# Reading a charged strand and a helix: a minibinder on phosphinothricin acetyltransferase

Arg55 is the most distinctive residue of this site: a positive charge on a target strand, with the aromatic ring of Tyr57 close by. Across from the strands runs a target helix that offers Phe106, Gln109, Ile110 and Glu113, so a binder meets grease and charge of both signs within a small area. The target is phosphinothricin acetyltransferase from Paenibacillus, an enzyme that inactivates the herbicide phosphinothricin by acetylating it. Every structure here, and every verdict on binding, comes from computation and not from measurement.

Target sequence: MMGKLTFVTYDEQYLEQVTRTYNHYVAHTTVSYDLELYTTEQMRQLIEPASELYRSYVIMDDGEYAGYVLITQHKKKAAFKVTGEVTIYLEPTSTGRGIGKAAIPFIEQIAKEQGMHSLVASICSSNEGSLRIFANHGYEQVAHYKEVAYKFDRWLDLICLQKFI

The binder is a 63-residue minibinder of three helices. Its first helix does most of the touching, and parts of the second and third lie near the edge of the site.

Starting binder sequence: EKKRRLREKFVVAFFNFAVNMGGYSDEGDELFEQFKEFIESGDFKSAEEALDKIKKLVEKVKQ

Backbone model:
Amino acid sequence: MMGKLTFVTYDEQYLEQVTRTYNHYVAHTTVSYDLELYTTEQMRQLIEPASELYRSYVIMDDGEYAGYVLITQHKKKAAFKVTGEVTIYLEPTSTGRGIGKAAIPFIEQIAKEQGMHSLVASICSSNEGSLRIFANHGYEQVAHYKEVAYKFDRWLDLICLQKFI
Amino acid sequence: EKKRRLREKFVVAFFNFAVNMGGYSDEGDELFEQFKEFIESGDFKSAEEALDKIKKLVEKVKQ
């Protein structure tokens, strides 16, 4: 199922690949709440770290790009720098169940070594796979926002999960 | 700072080793503990040596 897995610190050579990954979810799913495709410049601003605390990593499966994982600041105000927001997006062809399971402990240890206190994941309520994977790694639901988004002629809920690390 | 960058590099190498071994090993875990001690004491030379060791372990499991 999963080949030899490698986490690689993001750099610009991967920009087009990570943009394509995200835009797949924008165009075809409710996993992303964006309605319009990202340009590569918009993606660059999201995936490049704003500071030393927030890192992005590419996931390679047998040397082939499989997706990405990142931590962003939970809220812009400086008091929130102790809490990161975790995001994982896999190529649709790489959504075998083992890659997400490997990426979560990895990004947690990165965050812990960066001095973070907790991690948050904000997940569409329809994304049962992601909800289950994070719950299985000790994340607990701390919020349920009902009908906070509208996409594909549907009202969407947002579930927030949190783990103290 | 230098501590933060070294910690990040070590964690990346550590997980690349562990993931491809199918789990954690005593050798990898021991290096991680040594690395943490060297970083806390400011012994960056020894910390960088520990980083080189874990990178070599990564190369062995990639073959």

In the starting model, the binder's Glu8 forms a salt bridge with the target's Arg55 and a hydrogen bond to Tyr57. Phe15 packs among Phe7, Pro105, Phe106 and Gln109, while the side chains of Asn16 and Asn20 hydrogen-bond to the backbone of Phe7 and Leu5. Each step below changes the template, meaning the best design so far.

## V11T

Once the V11T variant is considered, binding to the target is expected to increase relative to the template. Residue 11 sits mid-helix in the binder's first helix, facing the target's helix. Valine there packs on Phe106, Gln109, Ile110 and Glu113. Threonine, nearly the same size, keeps all four contacts and adds a hydrogen bond to Glu113. The model pays for this elsewhere: the binder's Arg7 loses its salt bridge with Glu113, and Glu8 no longer packs on Arg55, though their salt bridge remains. The likely reason for the gain is that threonine offers a polar group to Glu113 without giving up shape. Thr11 joins the template.

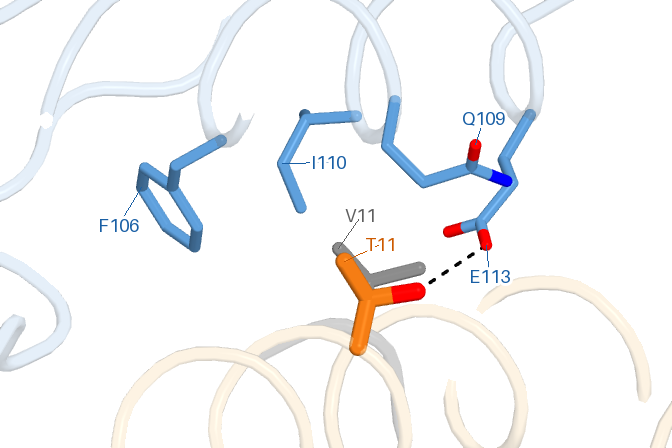
Close-up of V11T, with the old side chain in gray, the new one in orange and the target's Phe106, Gln109, Ile110 and Glu113 in blue. These views use one predicted model apiece and draw its polar contacts as dashes; the text goes by what most predictions agree on, which may be fewer bonds.

## K36L

K36L makes predicted binding weaker. Lys36 is on the binder's second helix and has no steady contact with the target in this template; Leu36 has none either. What disappears is at a distance, a hydrogen bond from the backbone of the binder's Val61 to the target's Lys4. That loss may contribute, but the contacts do not show how residue 36 would cause it. The template keeps Lys36.

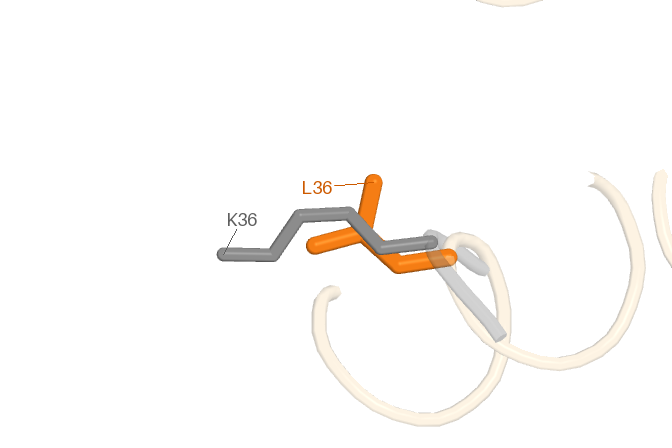
Close-up of K36L, where no target residue is close enough to be drawn.

## R4Y + R7K + N16Y

In this binder, R4Y + R7K + N16Y is predicted to reduce binding, and by a large margin. All three positions are on the first helix. In the template, Arg4 packs on the target's Gln114, Arg7 packs on Glu113, and Asn16 packs on Thr6 while its side chain hydrogen-bonds to the backbone of Phe7. The model cannot place the variant's new side chains reliably, so their contacts are unknown. One plausible cause is size, since tyrosine is far bulkier than the asparagine it replaces in a close-fitting spot. The three replacements arrive together, however, and the blame cannot be divided. None is kept.

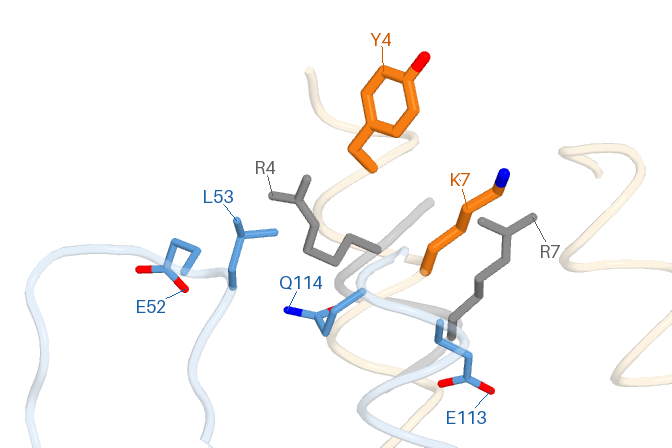
Close-up of R4Y and R7K, with the variant laid onto the earlier design's pose and the target's Glu52, Leu53, Glu113 and Gln114 drawn.

## F14M

Summary for F14M: a predicted setback. Phe14 is also on the first helix, but it has no steady contact with the target. The position of the new methionine is uncertain in the model. With no contact lost at the interface, the explanation probably lies within the binder, where a flexible methionine may not fill the space of a rigid aromatic ring. The template retains Phe14.

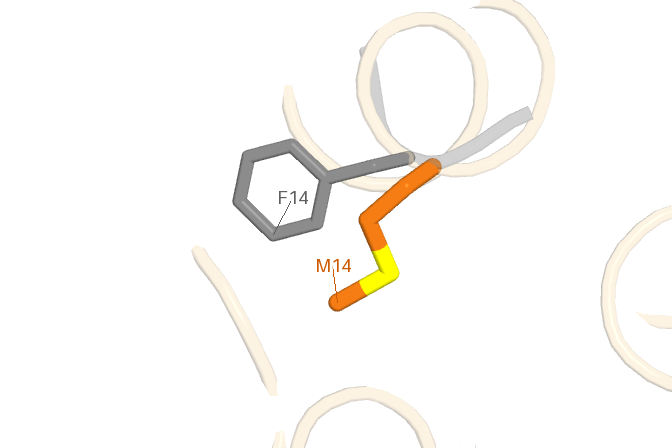
Close-up of F14M, where no target residue is close enough to be drawn.

## R5Q + E8L + F15T

R5Q + E8L + F15T in the binder is predicted to weaken binding to the target severely. These first-helix residues all work in the template. Arg5 forms a salt bridge with the target's Glu52, although it also lies near the like charge of Arg55. Glu8 pairs with Arg55, hydrogen-bonds to Tyr57 and packs on it. Phe15 packs on Phe7, Pro105, Phe106 and Gln109. The replacements remove two charges and a large aromatic ring, which probably strips the site of both its ionic and its greasy anchors. No dependable pose emerges for the new side chains, and the share of each replacement stays unknown. The template is unchanged.

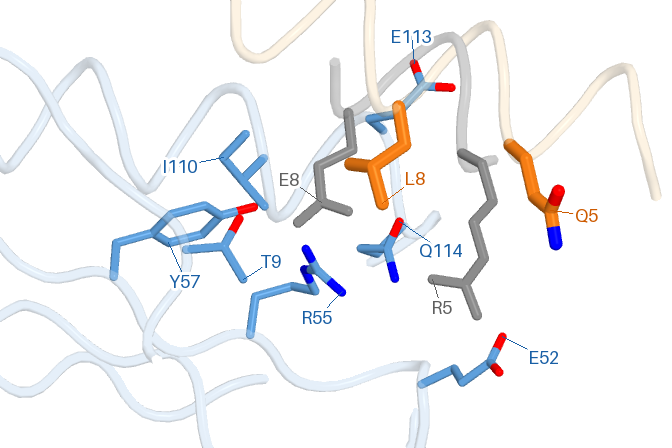
Close-up of R5Q and E8L, with the target's Thr9, Glu52, Arg55, Tyr57, Ile110, Glu113 and Gln114 drawn.

## E8D

Once the E8D variant is considered, binding is expected to decrease relative to the template. This step tests position 8 alone. Glutamate's contacts are the salt bridge with Arg55 and the hydrogen bond and packing with Tyr57. Aspartate carries the same negative charge on a side chain one carbon shorter, and the model does not settle on a position for it. Charge alone therefore seems insufficient here; reach appears to matter too. Glu8 stays.

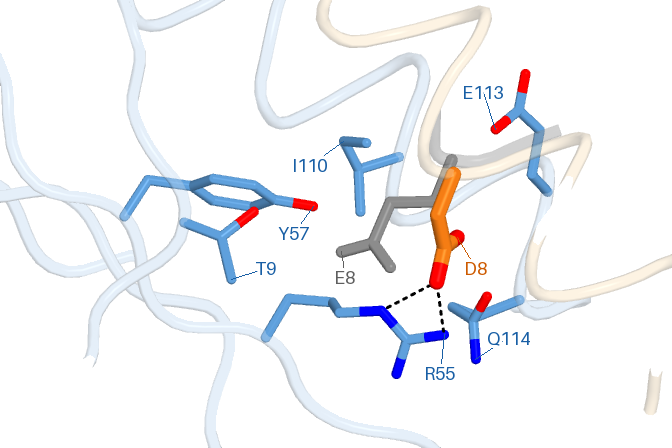
Close-up of E8D, with the target's Thr9, Arg55, Tyr57, Ile110, Glu113 and Gln114 drawn.

## R7A + I54A

R7A + I54A makes binding weaker, by prediction. Position 7 lies on the first helix beside the target's Glu113, and both the long arginine and the small alanine pack on it. Ile54, on the third helix, has no steady target contact before or after replacement. Around them the interface shifts. Lys36 now packs on Gln109, Ile39 on Glu113 and Glu40 on Lys112, but Glu8 stops packing on Tyr57, Phe32 leaves Gln109, and Val61 loses its backbone hydrogen bond to Lys4. The losses may outweigh the gains, though the pair does not reveal which replacement is responsible. Arg7 and Ile54 remain.

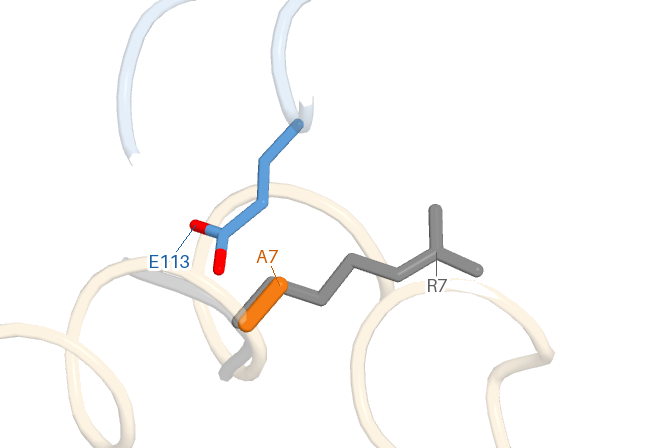
Close-up of R7A, with the target's Glu113 drawn.

## E8Y + T11N

In this binder, E8Y + T11N is predicted to reduce binding greatly. Glu8 holds Arg55 and Tyr57 in the template, while Thr11 packs on Phe106, Gln109, Ile110 and Glu113 and hydrogen-bonds to Glu113. Neither new side chain is placed with confidence. Tyrosine has no negative charge to pair with Arg55, which probably accounts for part of the loss. Asparagine's effect at position 11 cannot be separated from it. The template keeps both original residues.

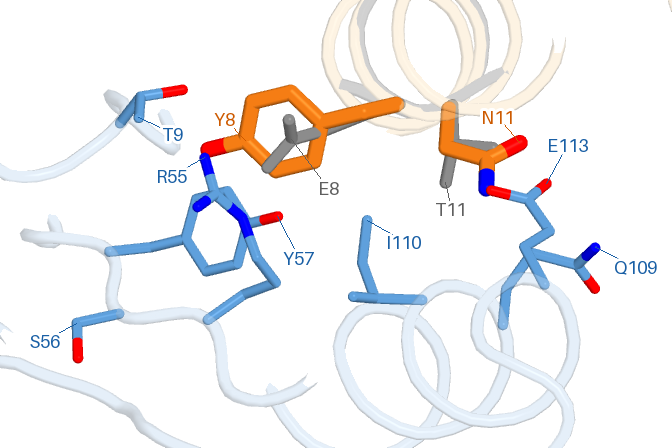
Close-up of E8Y and T11N, with the variant laid onto the earlier design's pose and the target's Thr9, Arg55, Ser56, Tyr57, Gln109, Ile110 and Glu113 drawn.

## R7N + E8S

Summary for R7N + E8S: a setback, as predicted by the model. Arg7 packs on the target's Glu113, and its neighbour Glu8 makes the salt bridge with Arg55 and the contacts with Tyr57. The poses of Asn7 and Ser8 are both uncertain. Serine is short and neutral, so it likely cannot replace glutamate's pairing with Arg55, but the contribution of R7N is not isolated. Neither replacement is adopted.

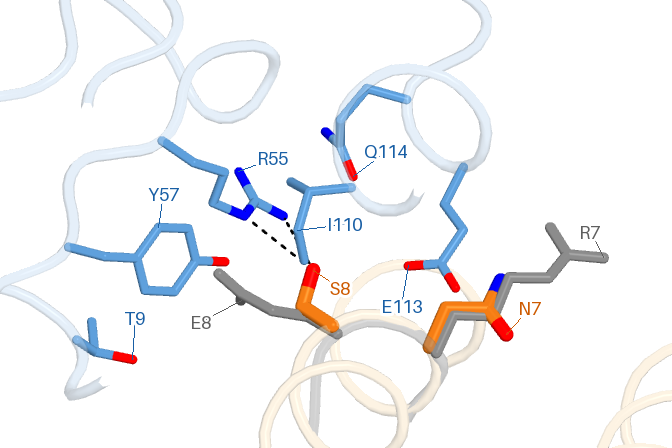
Close-up of R7N and E8S, with the target's Thr9, Arg55, Tyr57, Ile110, Glu113 and Gln114 drawn.

## E1S + V12I

E1S + V12I in the binder is predicted to strengthen binding to the target. Residue 1, in the loop before the first helix, only grazes the target's Glu52, both as glutamate and as serine. Residue 12, on the helix, packs on Tyr57 and Phe106 as valine and does the same as isoleucine. The list of contacts is thus unchanged. Isoleucine's extra carbon may cover a little more of that greasy surface, but E1S comes with it and the two are not separated. Both enter the template.

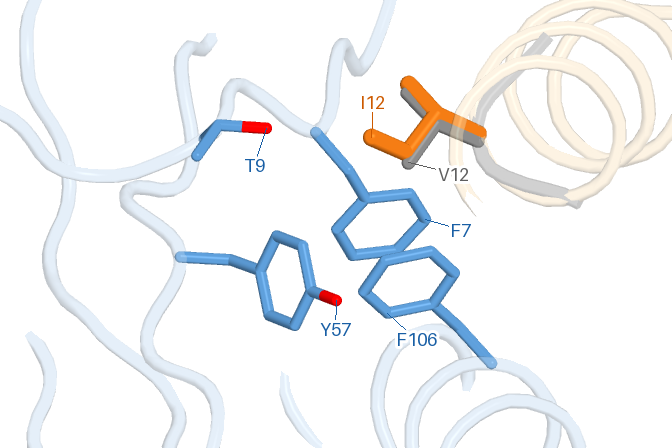
Close-up of V12I, with the target's Phe7, Thr9, Tyr57 and Phe106 drawn.

## Y24G

Once the Y24G variant is considered, binding is expected to increase relative to the template. Residue 24 is in the loop after the first helix, and neither tyrosine nor glycine touches the target steadily. The change appears at the far end of the binder, where Val61 and Lys62 now pack on the target's Lys4. Glycine, with no side chain, may let the loop relax into a better arrangement, though the contacts cannot confirm this. Gly24 is carried forward.

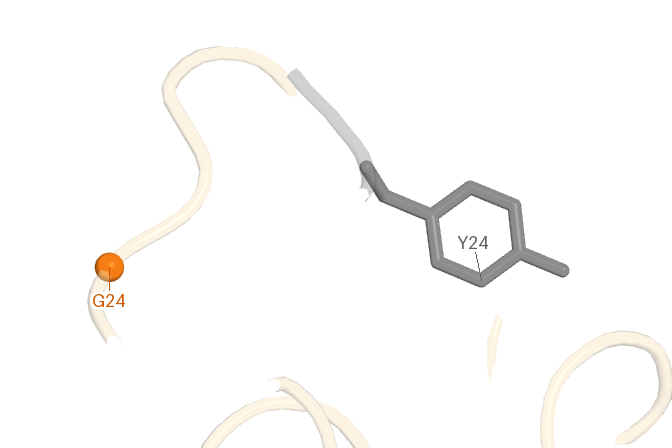
Close-up of Y24G, with the old binder laid onto the new pose and no target residue close enough to be drawn.

## F10L + F17I + E48K

F10L + F17I + E48K makes predicted binding stronger. Positions 10 and 17 are on the first helix and 48 is on the third; none has a steady target contact before or after. The contacts elsewhere are traded. Asn20 now packs on Leu5, Lys36 on Gln109 and Ile39 on Glu113, while Thr11 leaves Phe106, Phe32 leaves Gln109 and Val61 leaves Lys4. The benefit may come through the binder's own packing, but the contacts do not prove it or single out one replacement. All three are retained.

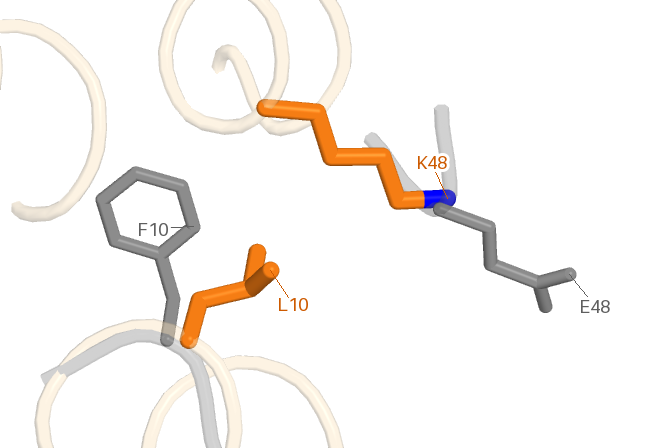
Close-up of F10L and E48K, where no target residue is close enough to be drawn.

## E8A

In this binder, E8A is predicted to reduce binding by a wide margin. Alanine removes the salt bridge with Arg55 and both the hydrogen bond and the packing with Tyr57, leaving only a faint touch on Glu113. A new hydrogen bond between the binder's Ser1 and the target's Glu52 does not make up for it. Since this replacement stands alone, the loss points to the missing acid. The template keeps Glu8.

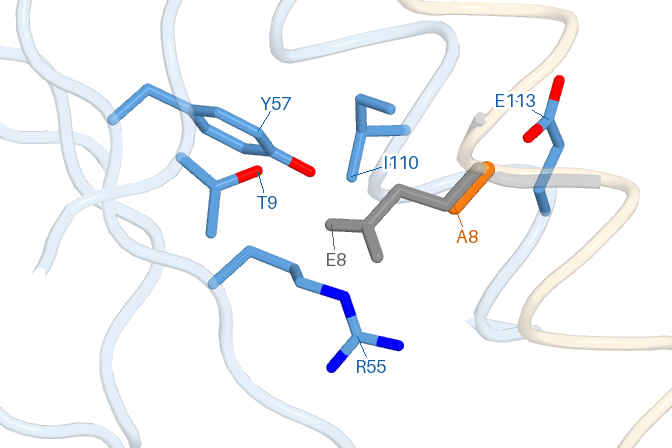
Close-up of E8A, with the target's Thr9, Arg55, Tyr57, Ile110 and Glu113 drawn.

## V58L

Summary for V58L: a neutral change, in prediction. Residue 58 is on the third helix, without steady target contact as valine or leucine. Both are greasy and differ by one carbon, which probably explains why so little happens. Val58 stays in the template.

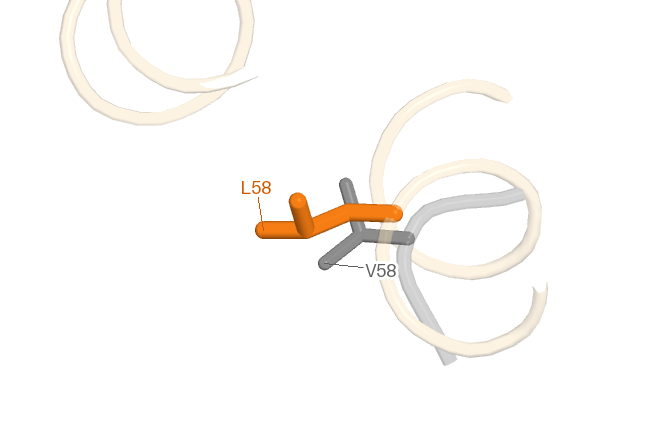
Close-up of V58L, where no target residue is close enough to be drawn.

## E8S

E8S in the binder is predicted to weaken binding to the target drastically. Tested alone, serine makes only slight contact with Arg55, Glu113 and Gln114, in place of glutamate's salt bridge and its hold on Tyr57. The binder's Val19 also stops packing on Phe7. Serine is polar but uncharged, and polarity by itself seems a poor answer to Arg55. Glu8 is kept.

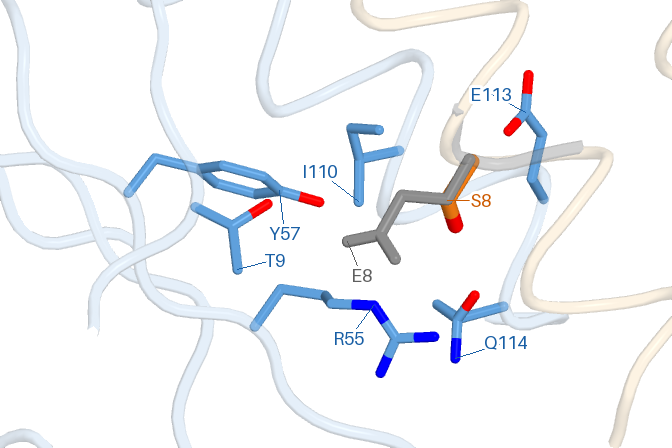
Close-up of E8S, with the target's Thr9, Arg55, Tyr57, Ile110, Glu113 and Gln114 drawn.

## R7A + F32M

Once the R7A + F32M variant is considered, binding is expected to increase relative to the template. Alanine at position 7 still packs on the target's Glu113, as arginine does. Residue 32, on the second helix, has no steady target contact in either form. Nearby, the side chain of Arg4 gains a hydrogen bond to the backbone of Gln114, and Val19 now packs on Ala102. A smaller residue 7 may give the helix room to settle, but F32M could contribute as much. Both replacements are carried forward.

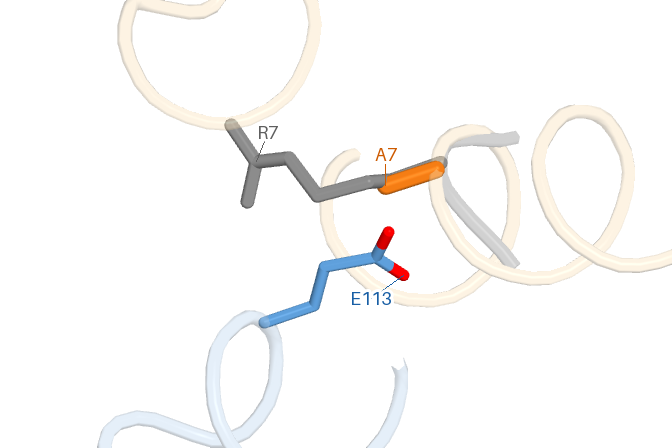
Close-up of R7A, with the target's Glu113 drawn.

## The best design and what the site wants

The design carrying R7A + F32M, on top of the replacements kept before it, is the best overall, and it is predicted to bind far better than the starting binder.

Best binder sequence: SKKRRLAEKLTIAFFNIAVNMGGGSDEGDELMEQFKEFIESGDFKSAKEALDKIKKLVEKVKQ

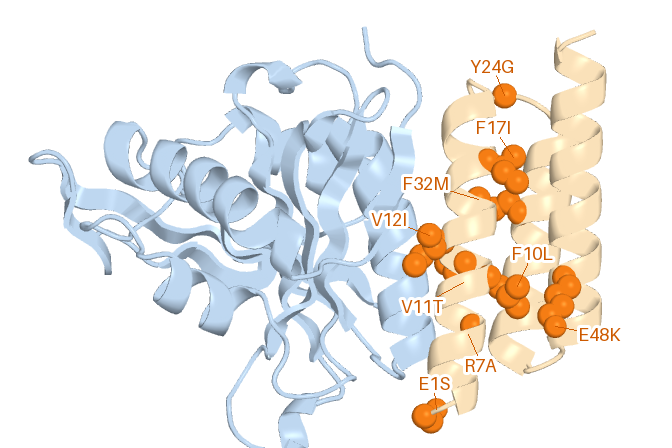
The whole final complex, with the target in pale blue, the binder in pale orange and the side chains that differ from the start as orange spheres.

The predictions favor a first helix that meets Arg55 with an acid of the right length. Position 8 is the clearest lesson: glutamate is preferred, while aspartate, alanine and serine each lose ground on their own. Leucine and tyrosine fare badly too, though only in company.

Position 11 favors a small side chain that packs and also hydrogen-bonds to Glu113, as threonine does. Position 12 suits a branched, greasy residue against Tyr57 and Phe106, with isoleucine a reasonable but unisolated choice over valine. Phe15 supplies aromatic bulk beside Pro105, Phe106 and Gln109, and Asn16 and Asn20 reach the backbone of the target's strand residues; keeping them is prudent, although none has been tested alone. Position 7 tolerates alanine in the best design, so a long positive chain facing Glu113 is not essential there.

Away from the first helix, Lys36 and Ile39 rest on Gln109 and Glu113, and Glu40 forms a salt bridge with Lys112. Leucine at 36 is best avoided, as is methionine at 14, even though Phe14 does not touch the target. Above all, the predictions advise against leaving Arg55 without its acidic partner.